Side-chain replacements in a minibinder against an LpdD-like domain

The site on the LpdD-like chaperone-like domain-containing protein from Eubacteriales poses a problem of mixed chemistry. Across two helices and a neighbouring strand, hydrophobic side chains lie among lysines, glutamines and aspartates. A binder has to cover nonpolar surface while leaving these polar groups with either a partner or access to water.

Target sequence: MDLEVKVGSAPCAVRLILTTTQGRGLCGFLTGGEAHVGGVAYAVPRPKSSGEGLIADLSTICGPGHKDVYAAQTVAKQLCLATNETVCICAGLHLDHASQAQIKEMMDNCTQAAQQAAEAYKKMGGQ

Starting sequence of the 63-residue minibinder: QQYYGDEPADREAMKAEAREALEEKRKTASPEDMAVLEELFQKFMNNPNDQDLAEDFMFVGWN

Modelled complex:
């Protein structure tokens, strides 16, 4: 079962496609601009050693330039903490000749895509 | 058991990487682009335990 979330408008629009399971994890592809395989984040929910709340244990794989891994981390962490499920996100985001303001807008859209995806998933009963 | 952002050494490494990214961008970025980067950098440095601010800066700074 797949979820698709789109946030923003060209050229800074982002798209997140999630494959869901029956509560045994989420796997997604986060893209914007020229889609590619740039970075991967794997987040596992764990009770904090203090005993209160969750932490996302992150593992990452970086492509050249390191940038996409940060978007993958943010989305994987947010989904993991929101759903209490293991999450794997691949991210590939690229705009030719982008200003730093456009790149920041794209990152904000990634964060909003994670939030919208978590809310959509919960409404589907994908607990 | 901690993987991201909890250890003092990890926070110092992130601050060092952020400074490196900012200085590399200063070599080529326009004043307008530098203003965006410096705002994100200050937000991160003012709240260095906020992983989301670190990730915001790093994504923008290494682009």
């Amino acid at each position: 079962m797949d979820l698709e979330v789109k946030v923003g408008s060209a050229p800074c629009a982002v798209r997140l496609i999630l494959t869901t399971t029956q509560g045994r994890g989420l796997c997604g592809f986060l893209t914007g601009g020229e889609a590619h395989v740039g970075g991967v984040a794997y987040a596992v929910p764990r009770p904090k050693s203090s005993g209160e709340g969750l932490i996302a244990d992150l593992s990452t794989i970086c492509g050249p330039g390191h940038k996409d891994v940060y978007a993958a981390q943010t989305v994987a962490k947010q989904l993991c903490l929101a759903t209490n499920e293991t999450v794997c996100i691949c991210a590939g985001l690229h705009l030719d000749h982008a200003s730093q303001a456009q790149i920041k807008e794209m990152m904000d859209n990634c964060t909003q895509a994670a939030q919208q995806a978590a809310e959509a998933y919960k409404k589907m009963g994908g607990q | 058991q901690q993987y991201y952002g909890d250890e003092p050494a990890d926070r110092e490494a992130m601050k060092a990487e952020a400074r490196e990214a900012l200085e590399e961008k200063r070599k080529t970025a326009s004043p307008e682009d530098m203003a965006v980067l410096e705002e994100l950098f200050q937000k991160f440095m003012n709240n260095p335990n906020d992983q989301d601010l670190a990730e915001d800066f790093m994504f923008v700074g290494w682009n």

All structures and changes in binding described here are computer predictions, with nothing measured at the bench.

In the starting model, the binder's third helix lies against the target helices that carry Tyr70 and Gln100. Its second helix meets target Gln100, Ala101 and Lys104, its first helix reaches target Tyr70, and its N-terminal segment rests on target Asp57 and Leu58. Every replacement is made in the binder, and each design is compared with the parent sequence, meaning the best one so far.

1. Glutamine in place of Val60 is predicted to be damaging. In the parent sequence, this third-helix valine sits against target Gln100, Ile103 and Lys104, and its backbone hydrogen-bonds to that glutamine. The variant has no reliably modelled binding position. A longer, polar side chain probably suits this close nonpolar contact poorly, and the valine stays.

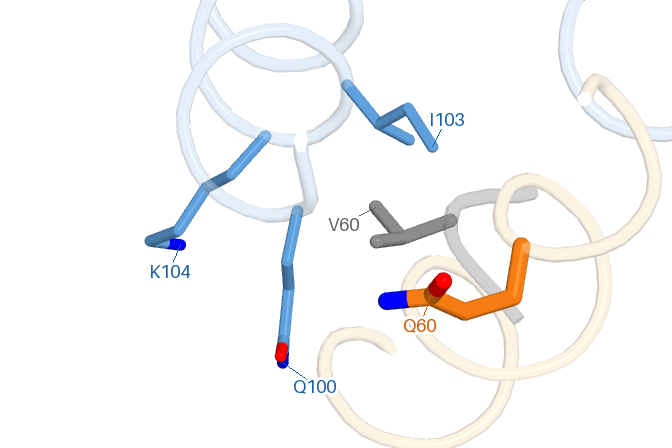
Glutamine (new side chain, orange) in place of binder Val60 (old side chain, gray), with target Gln100, Ile103 and Lys104 in blue. Dashes in these pictures mark polar contacts in a single prediction; some don't hold up in repeat predictions, and the text doesn't count them.

2. With tyrosine in place of Met58, the design is less likely to bind, by the model. The methionine, also on the third helix, lies against target Tyr70, and the tyrosine variant cannot be placed with confidence. A flexible thioether may fit around the target's ring where a second rigid ring cannot. Methionine is kept.

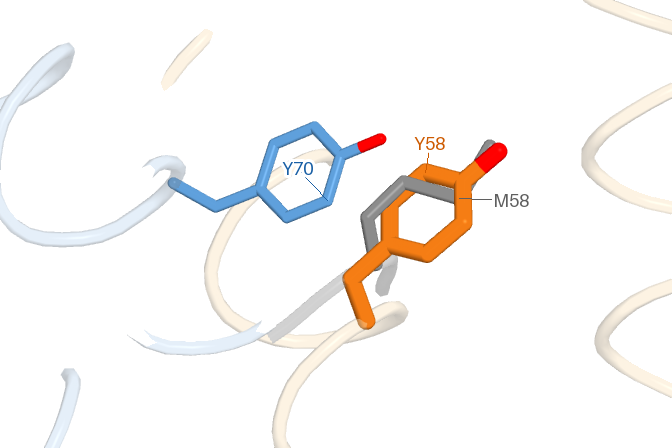
Tyrosine in place of binder Met58, overlaid on the parent's pose beside target Tyr70.

3. Tyrosine in place of Val36 is expected to hurt. This second-helix valine touches target Gln100 and Ala101, where there may be too little room for an aromatic ring. The model gives no dependable complex in which to check for crowding, and the replacement is dropped.

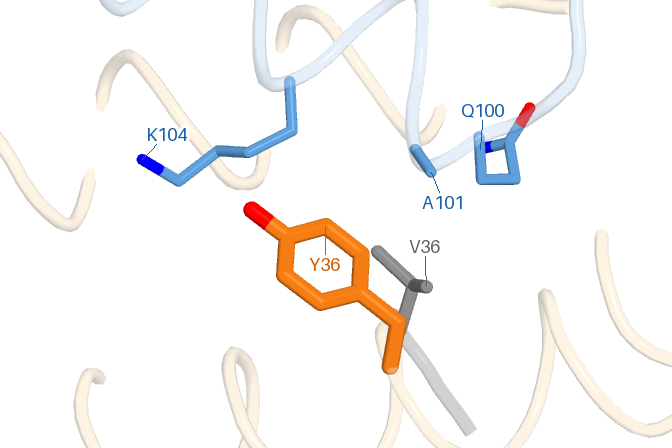
Tyrosine in place of binder Val36, overlaid on the parent's pose near target Gln100, Ala101 and Lys104.

4. Leucine in place of Gln2, serine in place of Asp33 and valine in place of Leu37 are together predicted to be damaging. Binder Gln2, in the N-terminal strand, only grazes target Ile55. On the binder's second helix, Asp33 and Leu37 both rest on target Gln100, and the aspartate hydrogen-bonds to its backbone. Shortening both could loosen that hold, but the new arrangement is uncertain and no single replacement can be blamed. None is kept.

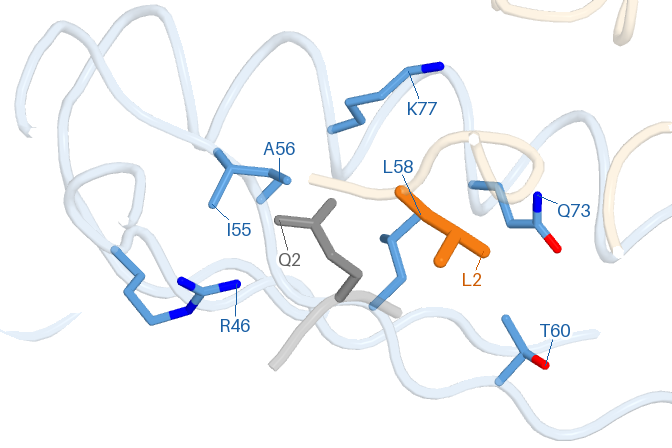
Leucine in place of binder Gln2, overlaid on the parent's pose near target Ile55, Ala56, Leu58 and Thr60.

5. Glutamine in place of Glu17 makes binding less likely, by the model. The glutamate reaches from the first helix to hydrogen-bond with target Tyr70. Glutamine is nearly the same size, but its neutral amide is generally a weaker acceptor for a phenolic hydroxyl. That may explain the result, although the variant's contacts are unresolved. The parent sequence stands.

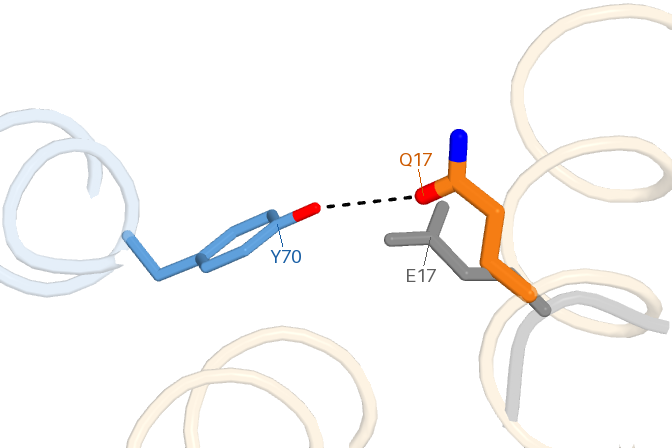
Glutamine in place of binder Glu17, with target Tyr70.

6. Histidine in place of Phe59 is expected to hurt. From the third helix, the phenylalanine nestles among target Lys67, Ala71, Leu93, Ile103 and Met107, a largely hydrophobic pocket spanning both helices. No convincing complex emerges with histidine, whose smaller, polar ring presumably fills less space and costs more to remove from water. Phenylalanine remains.

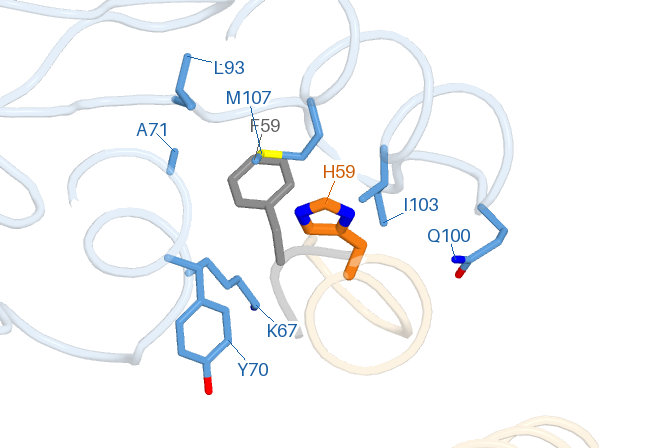
Histidine in place of binder Phe59, among target Lys67, Ala71, Leu93, Ile103 and Met107.

7. Methionine in place of Glu55 is predicted to be tolerated, with no clear gain or loss. The third-helix glutamate hydrogen-bonds to target Gln73 and Thr74 and forms a salt bridge with target Lys77, whereas methionine lies against target Tyr70 and Gln73. Elsewhere, binder Val36 and Trp62 gain contact with target Lys104 and Tyr70, respectively, and binder Gln51 loses its hydrogen bond to target Lys77. Packing seems able to stand in for the polar interactions, but the parent sequence is retained.

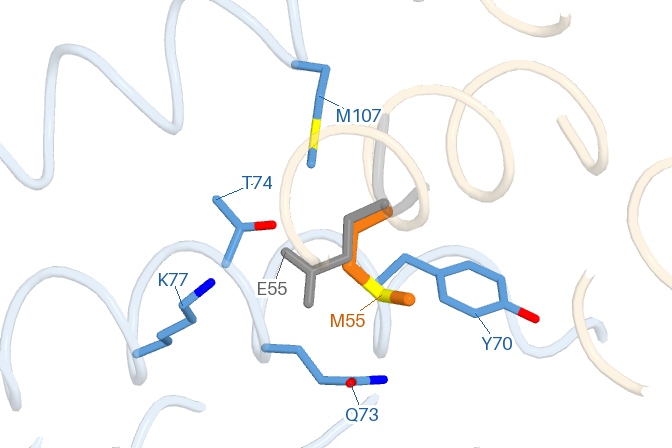
Methionine in place of binder Glu55, with target Tyr70, Gln73, Thr74 and Lys77.

8. The design with isoleucine in place of Leu40 is less likely to bind, by the model. Leucine leans from the second helix onto target Lys104, while the variant's position is uncertain. Since the two side chains are isomers, shape or helix preference is a likelier cause than hydrophobicity: isoleucine branches closer to the backbone. Leucine stays.

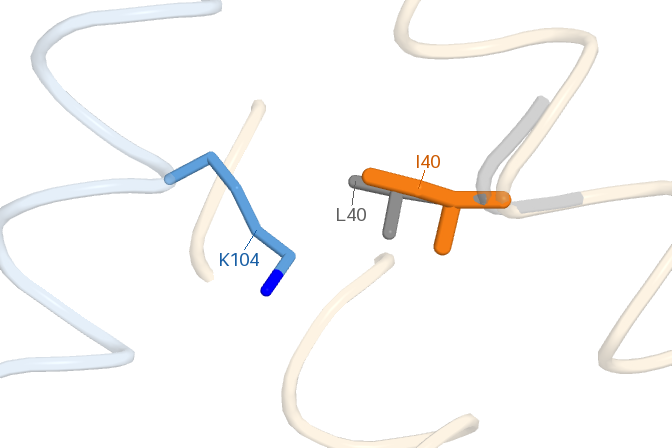
Isoleucine in place of binder Leu40, overlaid on the parent's pose beside target Lys104.

9. Aspartate in place of Glu17 is predicted to be damaging. It preserves the charge of the group that hydrogen-bonds to target Tyr70 but is one methylene shorter, and it yields no trustworthy bound structure. Taken with the glutamine result, this suggests that the position needs both a carboxylate and enough reach. Glutamate is kept.

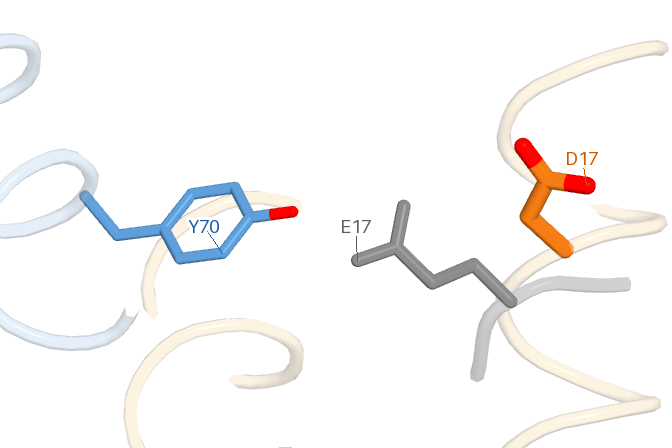
Aspartate in place of binder Glu17, with target Tyr70.

10. Lysine in place of Asp56 is expected to help. The third-helix aspartate sits close to another negative charge, target Asp108. Lysine forms a salt bridge with that residue and lies against target Met107, so the gain plausibly comes from turning repulsion into attraction while adding nonpolar contact. Binder Val36 also picks up target Lys104, and binder Glu55 picks up target Tyr70. This design becomes the parent sequence.

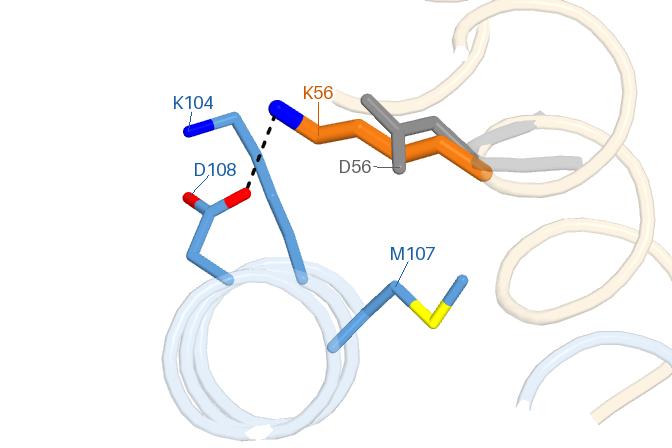
Lysine in place of binder Asp56, with target Lys104, Met107 and Asp108.

11. Phenylalanine in place of Glu55 is predicted to be advantageous. The hydrogen bonds to target Gln73 and Thr74 and the salt bridge to target Lys77 disappear, and the ring settles against target Leu58, Tyr70, Gln73 and Thr74. Binder Tyr3 loses its contact with that leucine. Methionine only broke even here, in an earlier parent sequence, so the benefit may depend on a broad ring that spans the target's helix and strand. The replacement is carried forward.

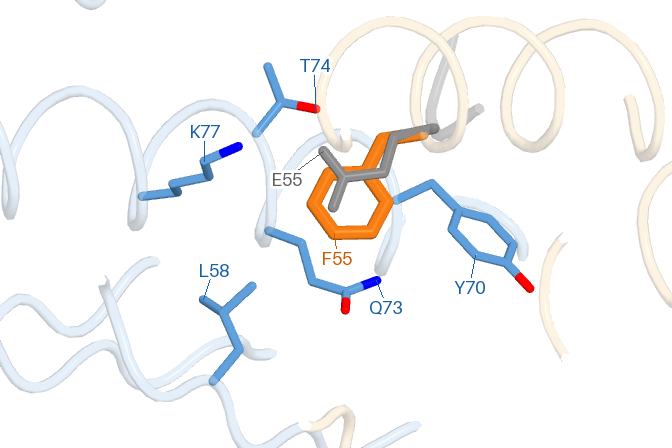
Phenylalanine in place of binder Glu55, with target Leu58, Tyr70, Gln73, Thr74 and Lys77.

12. Methionine in place of Asp6, asparagine in place of Phe55 and tyrosine in place of Asn63 are jointly expected to hurt. In the binder's first loop, position 6 gives up a faint contact with target Ser49. The new asparagine touches target Tyr70 and hydrogen-bonds to target Thr74, but lacks the ring's contacts with target Leu58 and Gln73. The terminal tyrosine keeps target Lys67 and Ile103, and adds target His94 and a hydrogen bond to the backbone of target Leu95. Losing the phenyl ring may outweigh these additions, though the effects cannot be separated. All three are discarded.

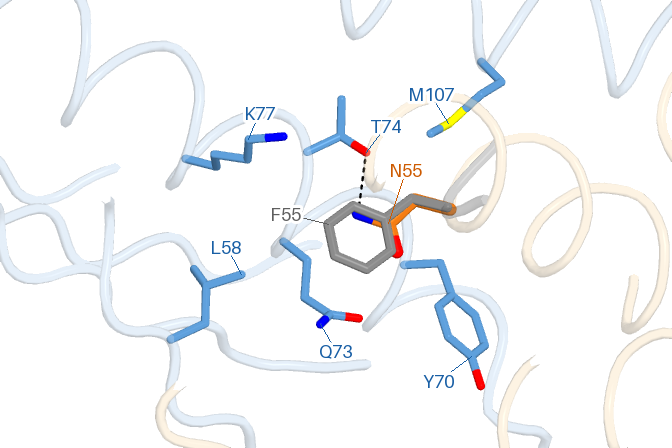
Asparagine in place of binder Phe55, with target Leu58, Tyr70, Gln73 and Thr74.

13. With alanine in place of Leu40, arginine in place of Phe55 and tyrosine in place of Lys56, the design is far less likely to bind, by the model. Its contacts cannot be read reliably. Judging from the parent sequence, alanine shortens the side chain resting on target Lys104, arginine brings positive charge near target Lys77, and tyrosine cannot form the salt bridge to target Asp108. Any of these could contribute, and none is adopted.

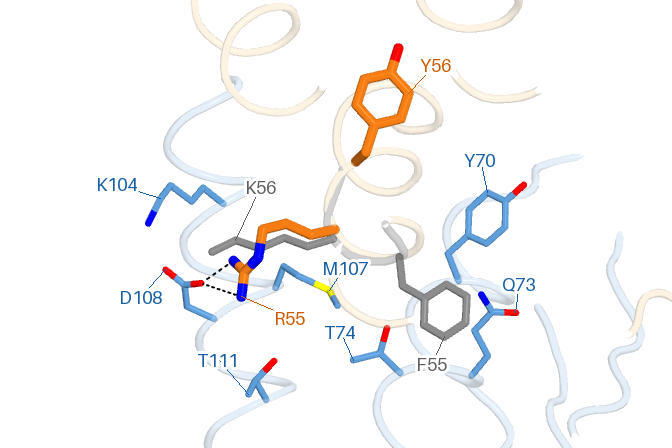
Arginine in place of binder Phe55 and tyrosine in place of binder Lys56, with target Tyr70, Gln73, Thr74, Lys104, Met107 and Asp108.

14. Methionine in place of Lys15 leaves predicted binding about the same. Neither side chain makes a lasting contact with the target from this first-helix position. Elsewhere, binder Gln2 gains a backbone hydrogen bond with target Thr60, and binder Tyr4 meets target Gln73, without evident benefit. The parent sequence is unchanged.

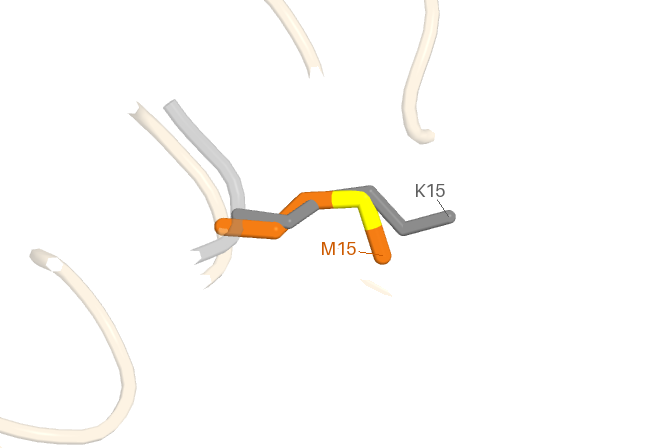
Methionine in place of binder Lys15, with no target residue near enough to draw.

15. Asparagine in place of Leu37 is predicted to be severely damaging. The second-helix leucine rests against target Gln100, and the model finds no settled placement for the variant. Asparagine is polar and a poorer helix former, so it may disturb both this contact and the binder's own fold. Leucine is retained.

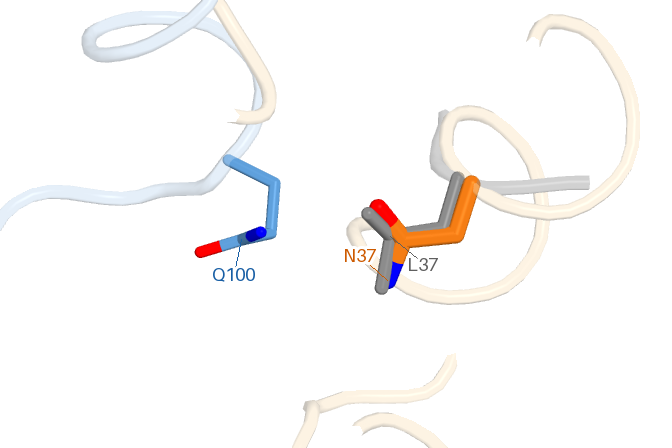
Asparagine in place of binder Leu37, overlaid on the parent's pose beside target Gln100.

16. Alanine in place of Glu20, alanine in place of Gly61 and leucine in place of Trp62 make the design more likely to bind, by the model. On the binder, position 20 in the first helix has no stable target contact before or after, and position 61 in the third still only brushes target Gln100. The leucine fits against target Lys67 and Tyr70, which tryptophan hardly reached, and binder Gln2 gains a backbone hydrogen bond with target Thr60. Closer packing and alanine's preference for helices are both plausible causes, but neither is isolated. All three enter the parent sequence.

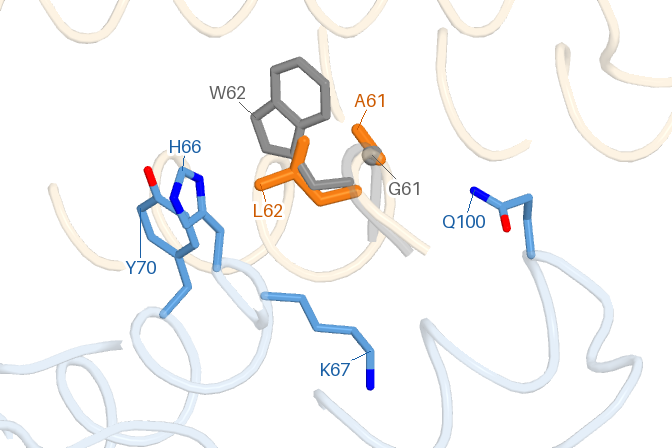
Leucine in place of binder Trp62 and alanine in place of binder Gly61, with target His66, Lys67, Tyr70 and Gln100.

17. Phenylalanine in place of Tyr3 is expected to be neutral. The tyrosine, in the binder's strand, touches and hydrogen-bonds to target Asp57, whereas phenylalanine pairs through its backbone with target Leu58, taking over from binder Tyr4. Likewise, binder Gln1 takes over pairing with target Thr60 from binder Gln2, which now contacts target Ser59. The strand appears to slide by one residue at little net cost. Tyrosine stays.

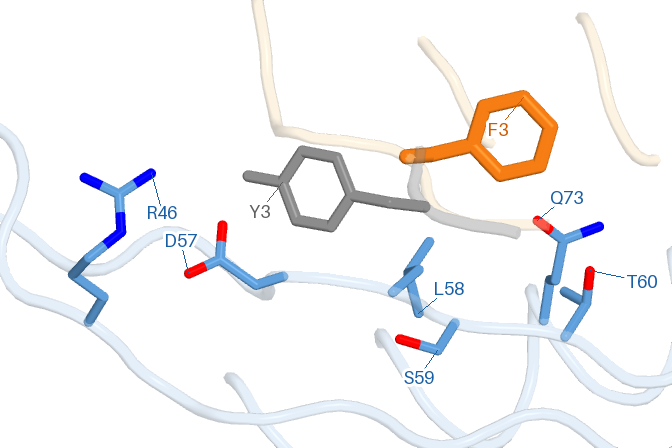
Phenylalanine in place of binder Tyr3, with target Asp57, Leu58, Ser59 and Thr60.

18. Aspartate in place of Glu7 is predicted to be advantageous. The loop glutamate just skims target Arg46, and aspartate has no persistent target contact. Backbone pairing with target Thr60 shifts from binder Gln2 to Gln1, binder Tyr3 leaves target Asp57 to pair with target Leu58, and binder Tyr4 settles on target Asp57. A similar shift brought no gain in design 17, so the contacts do not explain this result. The replacement is kept.

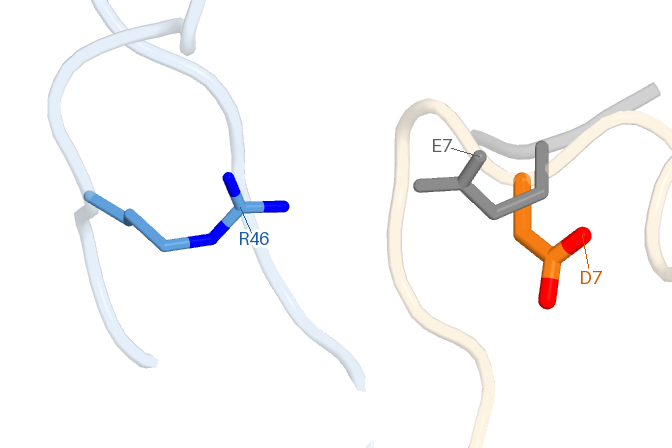
Aspartate in place of binder Glu7, with target Arg46.

Design 18 is the best overall, with this sequence: QQYYGDDPADREAMKAEARAALEEKRKTASPEDMAVLEELFQKFMNNPNDQDLAFKFMFVALN

It differs from the start by carrying Asp7, Ala20, Phe55, Lys56, Ala61 and Leu62. By the model, it is far more likely to bind than the starting design, and its interface is predicted with confidence.

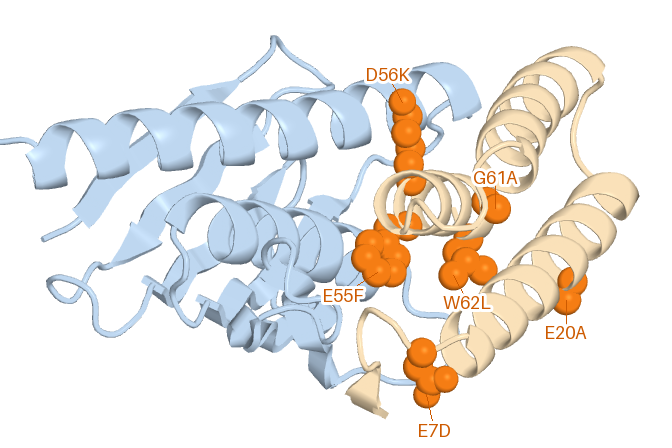
The final complex, with the target pale blue, the binder pale orange and the side chains that differ from the start as orange spheres.

Against this target, the predictions favor a third helix with a well-fitted nonpolar face. Binder Phe59 fills the pocket between the target's helices, compact Val60 sits beside it, and flexible Met58 lies against target Tyr70. Phenylalanine is preferred at binder position 55, where it reaches target Leu58, and lysine at 56, opposite target Asp108. Binder Leu62 is favored as part of a set with Ala20 and Ala61.

Around this core, the predictions favor keeping binder Val36, Leu37 and Leu40 as aliphatic contacts along the target helix from Gln100 to Lys104, and binder Glu17 as a long carboxylate for target Tyr70. The binder's N-terminal strand pairs with target Leu58 and Thr60 and seems to allow more than one alignment, while binder Asp7 is preferred for unclear reasons. The binder replacements they argue against are polar side chains at 37, 59 and 60, bulky tyrosine at 36 or 58, branching near the backbone at 40, a shorter or neutral side chain at 17, and a return to negative charge at 56.